Recognition of a bacterial AP2 domain-containing protein by a helical minibinder

A tyrosine was the most distinctive residue of this site on an AP2 domain-containing protein from Bradyrhizobium. Its side chain offered a flat ring for nonpolar contact and a hydroxyl for hydrogen bonding, on strands otherwise rich in serine, threonine and arginine. The neighboring loops supplied leucine, proline and lysine.

Target sequence: MAVRRQDTWYVSFEQKKCDLAKRAFSRATETFRSELEAKEFAKQKLTETQNISAGTLNPHLPKRVISSAQMSQWLEEPTGTDTAP

Starting binder, 73 residues: VPPRRRRRKRILNRIIDRLNNYLIAAAGAGGPFAARLAASGASARDFDRMQSRLQEQAAQVLQEMEEEERREL

This is the structural model for those sequences.
Amino acid sequence: MAVRRQDTWYVSFEQKKCDLAKRAFSRATETFRSELEAKEFAKQKLTETQNISAGTLNPHLPKRVISSAQMSQWLEEPTGTDTAP
Amino acid sequence: VPPRRRRRKRILNRIIDRLNNYLIAAAGAGGPFAARLAASGASARDFDRMQSRLQEQAAQVLQEMEEEERREL
Repeated sequence: MAVRRQDTWYVSFEQKKCDLAKRAFSRATETFRSELEAKEFAKQKLTETQNISAGTLNPHLPKRVISSAQMSQWLEEPTGTDTAP
Repeated sequence: VPPRRRRRKRILNRIIDRLNNYLIAAAGAGGPFAARLAASGASARDFDRMQSRLQEQAAQVLQEMEEEERREL
């Protein structure tokens, strides 16, 4: 049935502080138990900021890093939730 | 007593922030962090080792948070 485990993903993104008179930003991170959940969050966050990145957390699985430049491409890729070739 | 989940989330966010900086530097995106690493003479082996350590630390915190969530169910 499940041949490969889903990696834990993070999405790191820039967040504007909403109550400041001057431009101020902070960086926040959310984690997800699957690539699909991370993509859904990143798609939503992309409408709010372009400074976003994602990556994998399991050191026993292949490392993956999604830069801000690669974000659109990553969101269009098929999600590896099933046993795929 | 503050929730342990909130403190663990803050710790996790700091670890992931450091991990993301190393991963972006390894990808050649540039920036002041990447410049400092290049000036220090860090090798690709050093980057990989540091990334793996941070991933292990983050995975441990996540496991603890997931165990707490599961216990609530």

All structures and effects on binding described here were computed, and however reasonable they look, none was measured. Each trial altered the best design so far, called the incumbent. The starting binder could not be placed on the target with confidence.

Trial 1 made the change N20A in the binder's first helix, and the design ranked worse. An amide able to donate and accept hydrogen bonds became a methyl group. Neither design had a reliable pose, so the loss could not be traced to a contact.

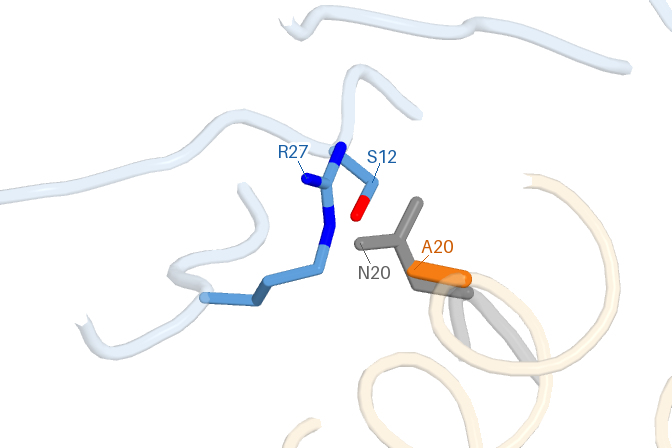
N20A near target S12 and R27, with the designs superimposed, the old side chain gray, the new one orange and target residues blue. Each close-up shows one of several predicted models, with close polar atoms joined by dashes; only those that persist from model to model count as bonds in the text.

In trial 2, I16P, also in the first helix, lowered predicted affinity. The binder's position remained uncertain. Proline lacks the backbone NH that a helix uses for hydrogen bonding, so it may have distorted the fold.

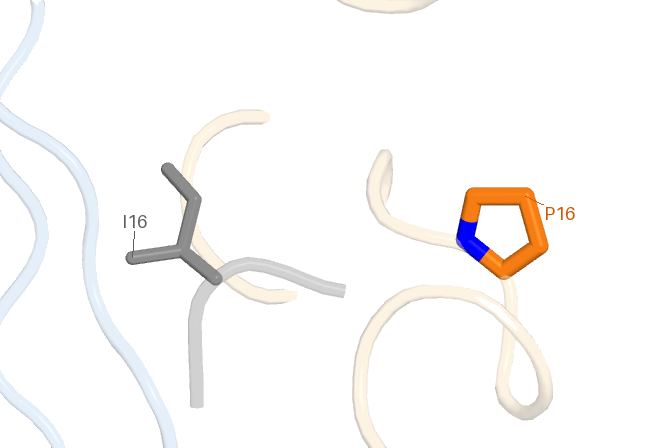
I16P with the designs superimposed and no target residue near enough to draw.

Trial 3 combined R45A+D48R+Q55W in the third helix and was expected to hurt binding. It removed one positive charge, reversed a negative one and added a large ring. With no trustworthy pose before or after, the structures offered no explanation.

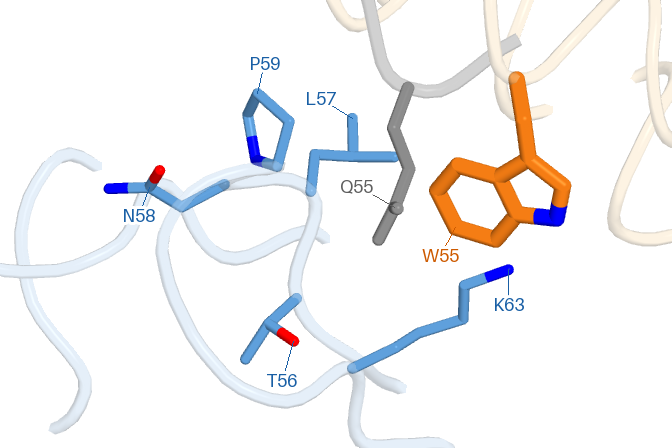
Q55W beside target T56, L57, N58, P59 and K63.

With Q51A in trial 4, predicted affinity rose sharply, and the variant became the incumbent. A confident pose emerged, in which the binder's A51, on the third helix, lay against target K63. Alanine favors helices, and its small size probably let this one approach the lysine more closely than glutamine had allowed.

Nearby, binder D48 formed a salt bridge with the same lysine, and binder Q55 reached the backbone of target T56. The first helix rested on the strands, where binder I16, N20 and L23 all met target Y10.

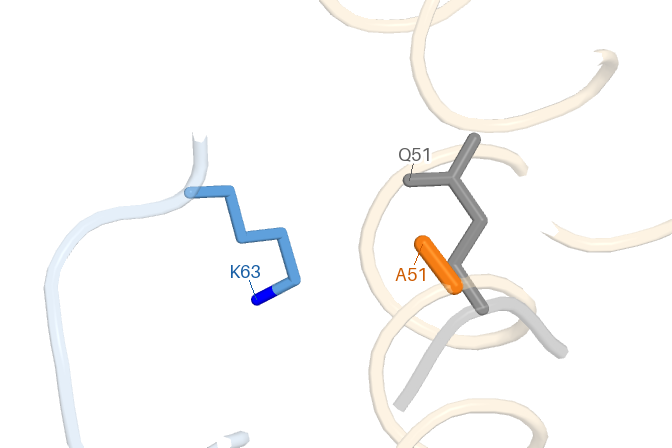
Q51A beside target K63.

Trial 5 introduced K9D+I16V+D48N, and the design ranked far worse. In the incumbent, binder K9 had hydrogen-bonded to the backbone of target T29 and paired with target E30, while I16 had leaned on target Y10 and T29. Aspartate at position 9 would tend to repel E30, valine had less reach, and neutral asparagine could not preserve the salt bridge from position 48 to K63. The pose became uncertain, and any of the three changes might have been responsible.

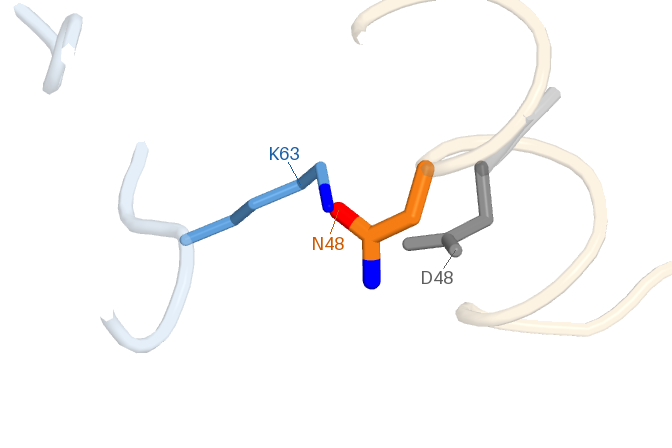
D48N beside target K63, with the designs superimposed.

Predicted affinity fell steeply with L23A+D48W+A51M in trial 6, and the model again failed to settle on a pose. Binder L23 had bridged target Y10, K63 and V65, a span that alanine was unlikely to cover. Tryptophan removed the acidic partner of K63, and methionine restored bulk at position 51. All three changes altered the lysine's surroundings, so their effects could not be separated.

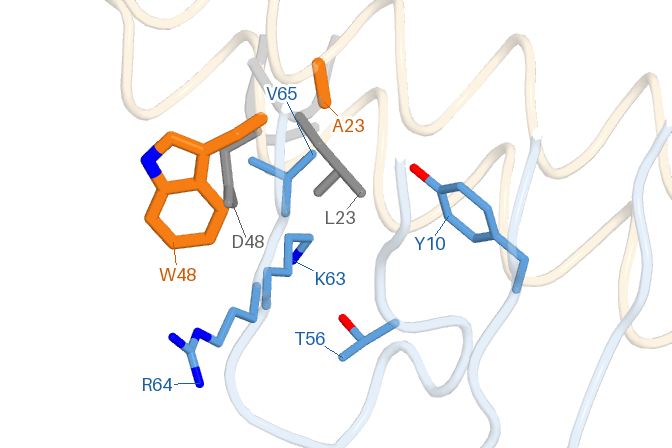
L23A+D48W near target Y10, K63 and V65, with the designs superimposed.

Trial 7, D48G+A58R+E66I, was expected to hurt considerably. Glycine gave up the salt bridge to target K63 and may have loosened the third helix. Binder A58 had only grazed target L57, but a long, charged arginine could have been awkward beside that leucine. Binder E66 had made no lasting contact in this incumbent. The variant had no dependable pose to distinguish these possibilities.

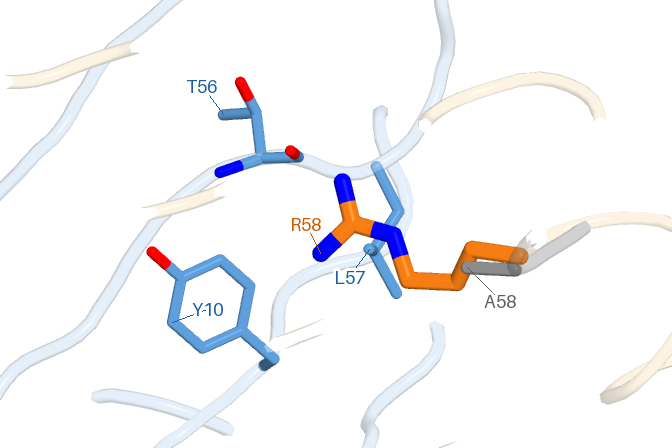
A58R near target Y10, T56 and L57, with the designs superimposed.

For N13E+L23A+E66K in trial 8, predicted affinity was much lower. Binder N13 had brushed target R27 and T29, and E66 had held no steady partner, so shortening L23 removed the most substantial contacts. This was another variant with alanine there that could not be docked confidently. The pattern suggested a need for nonpolar bulk among target Y10, K63 and V65, although L23A was never tested alone.

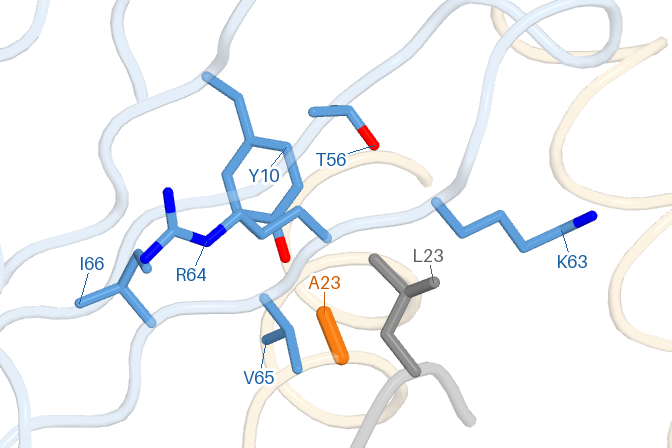
L23A near target Y10, K63 and V65, with the designs superimposed.

The changes in trial 9 were N13S+D48H+Q55E, which ranked far worse and left the pose unresolved. Serine shortened a marginal contact at position 13, and histidine removed the negative charge facing target K63. Binder Q55 had hydrogen-bonded to the backbone of target T56 while lying against L57, P59 and K63. Glutamate has nearly the same shape but lacks the amide NH2, which would matter if glutamine had been donating that bond.

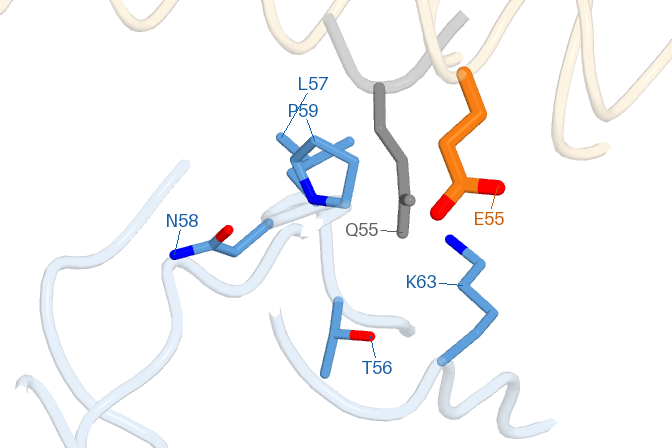
Q55E among target T56, L57, P59 and K63.

Trial 10 applied N20A to the current incumbent, and predicted affinity dropped a long way. This time the starting contacts were visible: the binder's asparagine had hydrogen-bonded to target Y10 and S53 and also pressed against the tyrosine. Alanine could engage neither hydroxyl, and confidence in the pose vanished. As a lone change, it gave good grounds to infer that this amide helped locate the first helix.

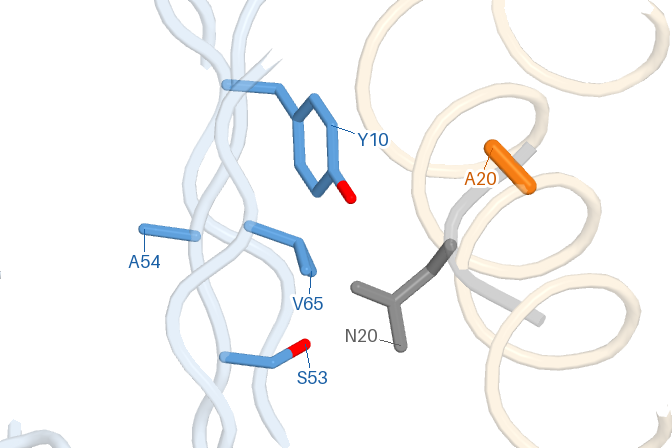
N20A near target Y10, S53, A54 and V65, with the designs superimposed.

Q55W, alone in trial 11, was expected to hurt binding badly. No reliable pose survived. Tryptophan offered more surface to target L57 and P59, but its rigid ring probably could not fit there while reproducing glutamine's bond to the T56 backbone. That reading also suited the earlier glutamate variant: the position appeared to need both a slender shape and a suitably placed hydrogen-bond donor.

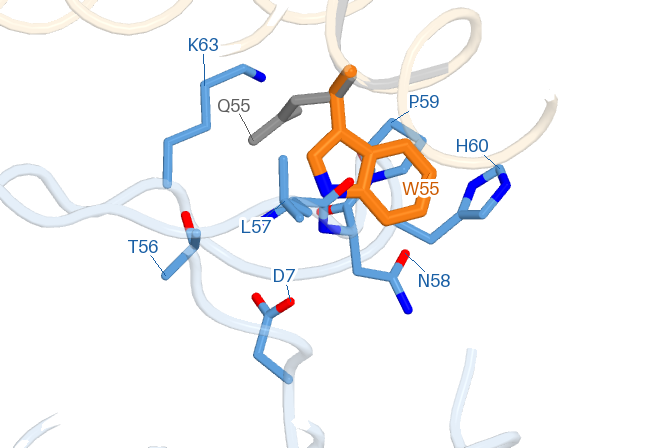
Q55W near target T56, L57, P59 and K63, with the designs superimposed.

Trial 12 brought together V1S+N13D+D17N, and the design ranked far better, replacing the incumbent. Where binder N13 had made only glancing contact, D13 sat against target T29 and hydrogen-bonded to both its side chain and its backbone. Binder D17 had lacked a steady partner, whereas N17 bonded to target S12 and the backbone of R27 and rested against that arginine. Position 1 stayed out of the interface.

In effect, a negative charge had moved one turn along the helix. A carboxylate accepts hydrogen bonds, which suits a threonine hydroxyl and a backbone NH, while an amide can also donate to a backbone carbonyl. This better match to the strands plausibly explained the gain, but no single change could be credited.

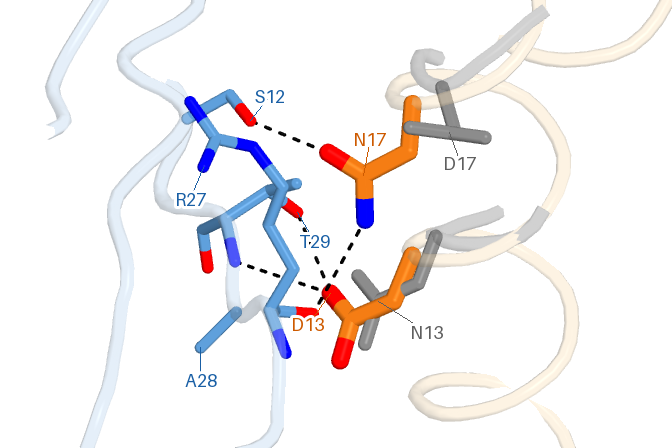
N13D+D17N beside target S12, R27, A28 and T29.

In trial 13, I24D left predicted affinity far lower. Binder I24 had made slight contact with target V65, and aspartate found no stable partner. Binder N17 also lost its bond to the backbone of target R27. The penalty exceeded what so light a contact would suggest. Isoleucine may have supported the helix or its seating, which a short, charged side chain would do poorly.

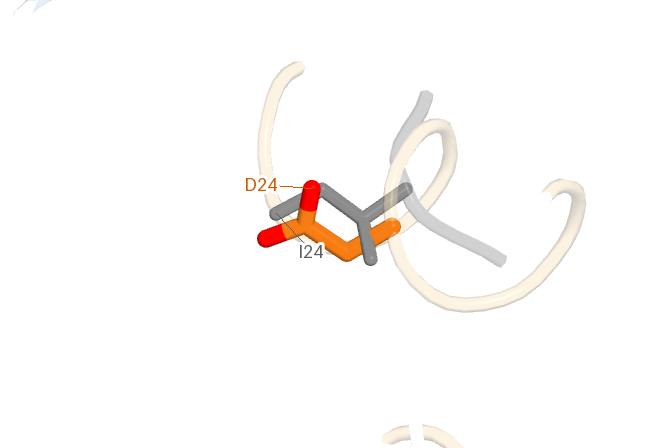
I24D with the designs superimposed and no target residue within drawing range.

Trial 14 repeated N20A on the new incumbent, and the variant ranked far worse. The asparagine had still been bonded to target Y10 and S53, and without it the pose again became uncertain. The added bonds from binder D13 and N17 apparently could not compensate for its absence.

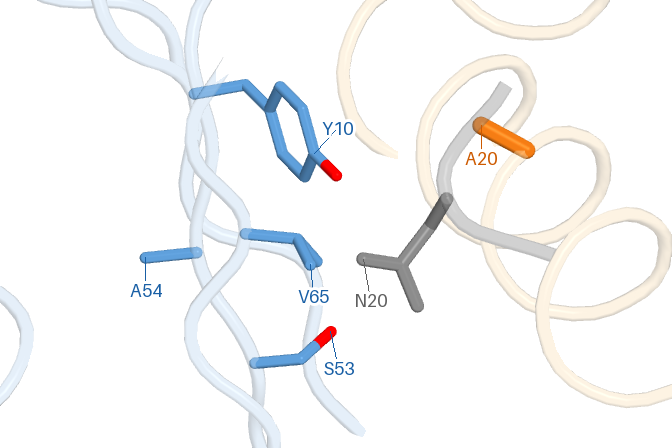
N20A beside target Y10 and S53, with the designs superimposed.

N20A+I24D+A35E followed in trial 15, where predicted affinity fell heavily. A pose persisted, but binder A20 merely skimmed target Y10, S12, R27 and S53. Binder D24 now formed a salt bridge with target R27, and binder L62 gained contact with target T8. Position 35, in the second helix, had no steady contact before or after.

Meanwhile, binder K9 and D13 lost their bonds to the backbone of target T29, and D13 no longer nestled against that residue. The first helix seemed to have shifted, and the new salt bridge did not make up for the lost contacts.

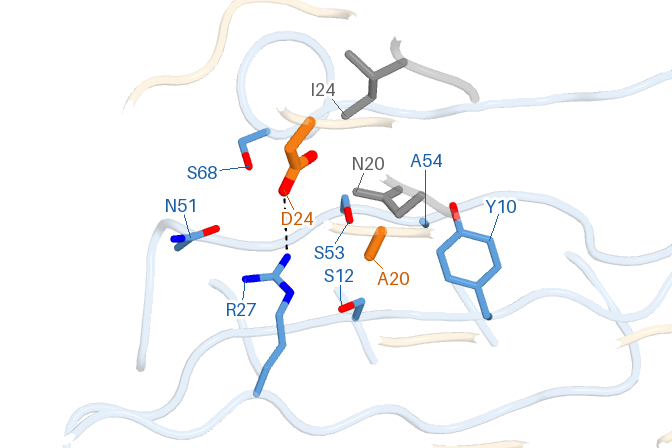
N20A+I24D near target Y10, S12, R27 and S53.

Trial 16 tested R8L+A38R+L62Q, and predicted affinity was essentially unchanged, so the incumbent stayed. Binder positions 8 and 38 had no persistent contact in either design. At position 62, leucine's nonpolar contact with target T31 gave way to a hydrogen bond from glutamine. Threonine carries both a methyl and a hydroxyl, which may explain why either partner served.

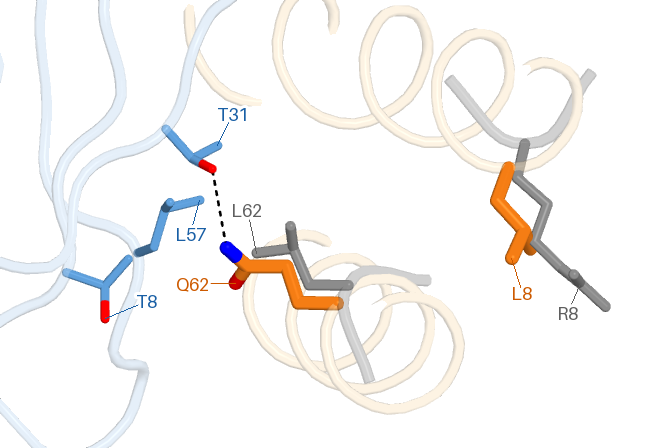
R8L+L62Q, with target T8, T31 and L57 drawn.

The best design overall was that of trial 12, carrying V1S+N13D+D17N+Q51A. It ranked far better than the start and had a confidently modelled interface, in which binder S52 also hydrogen-bonded to target K63, E56 lay against target P59, and E66 paired with target R33.

Final sequence: SPPRRRRRKRILDRIINRLNNYLIAAAGAGGPFAARLAASGASARDFDRMASRLQEQAAQVLQEMEEEERREL

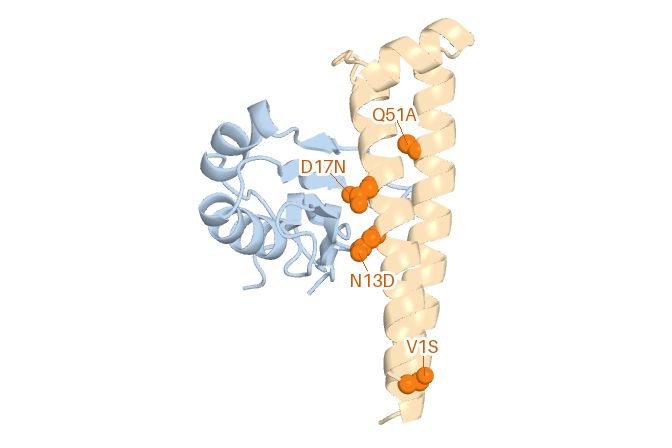
The final complex, with the target pale blue, the binder pale orange and side chains differing from the start shown as orange spheres.

Against this target, the predictions favored a first helix that matched the hydrogen-bonding groups of the strands. Binder N20, facing target Y10 and S53, had the strongest support, with nonpolar I16, L19 and L23 around the tyrosine. Aspartate at 13 and asparagine at 17 were favored together opposite target T29, S12 and R27, with K9 reaching the T29 backbone.

On the third helix, the predictions favored a small residue at 51 beside target K63 and glutamine at 55 for the T56 backbone. An acid at 48 also appeared useful, although it was only ever replaced alongside other changes. The changes to avoid were proline at 16, alanine at 20, aspartate at 24 and tryptophan at 55, and probably also a shortened side chain at 23 or renewed bulk at 51.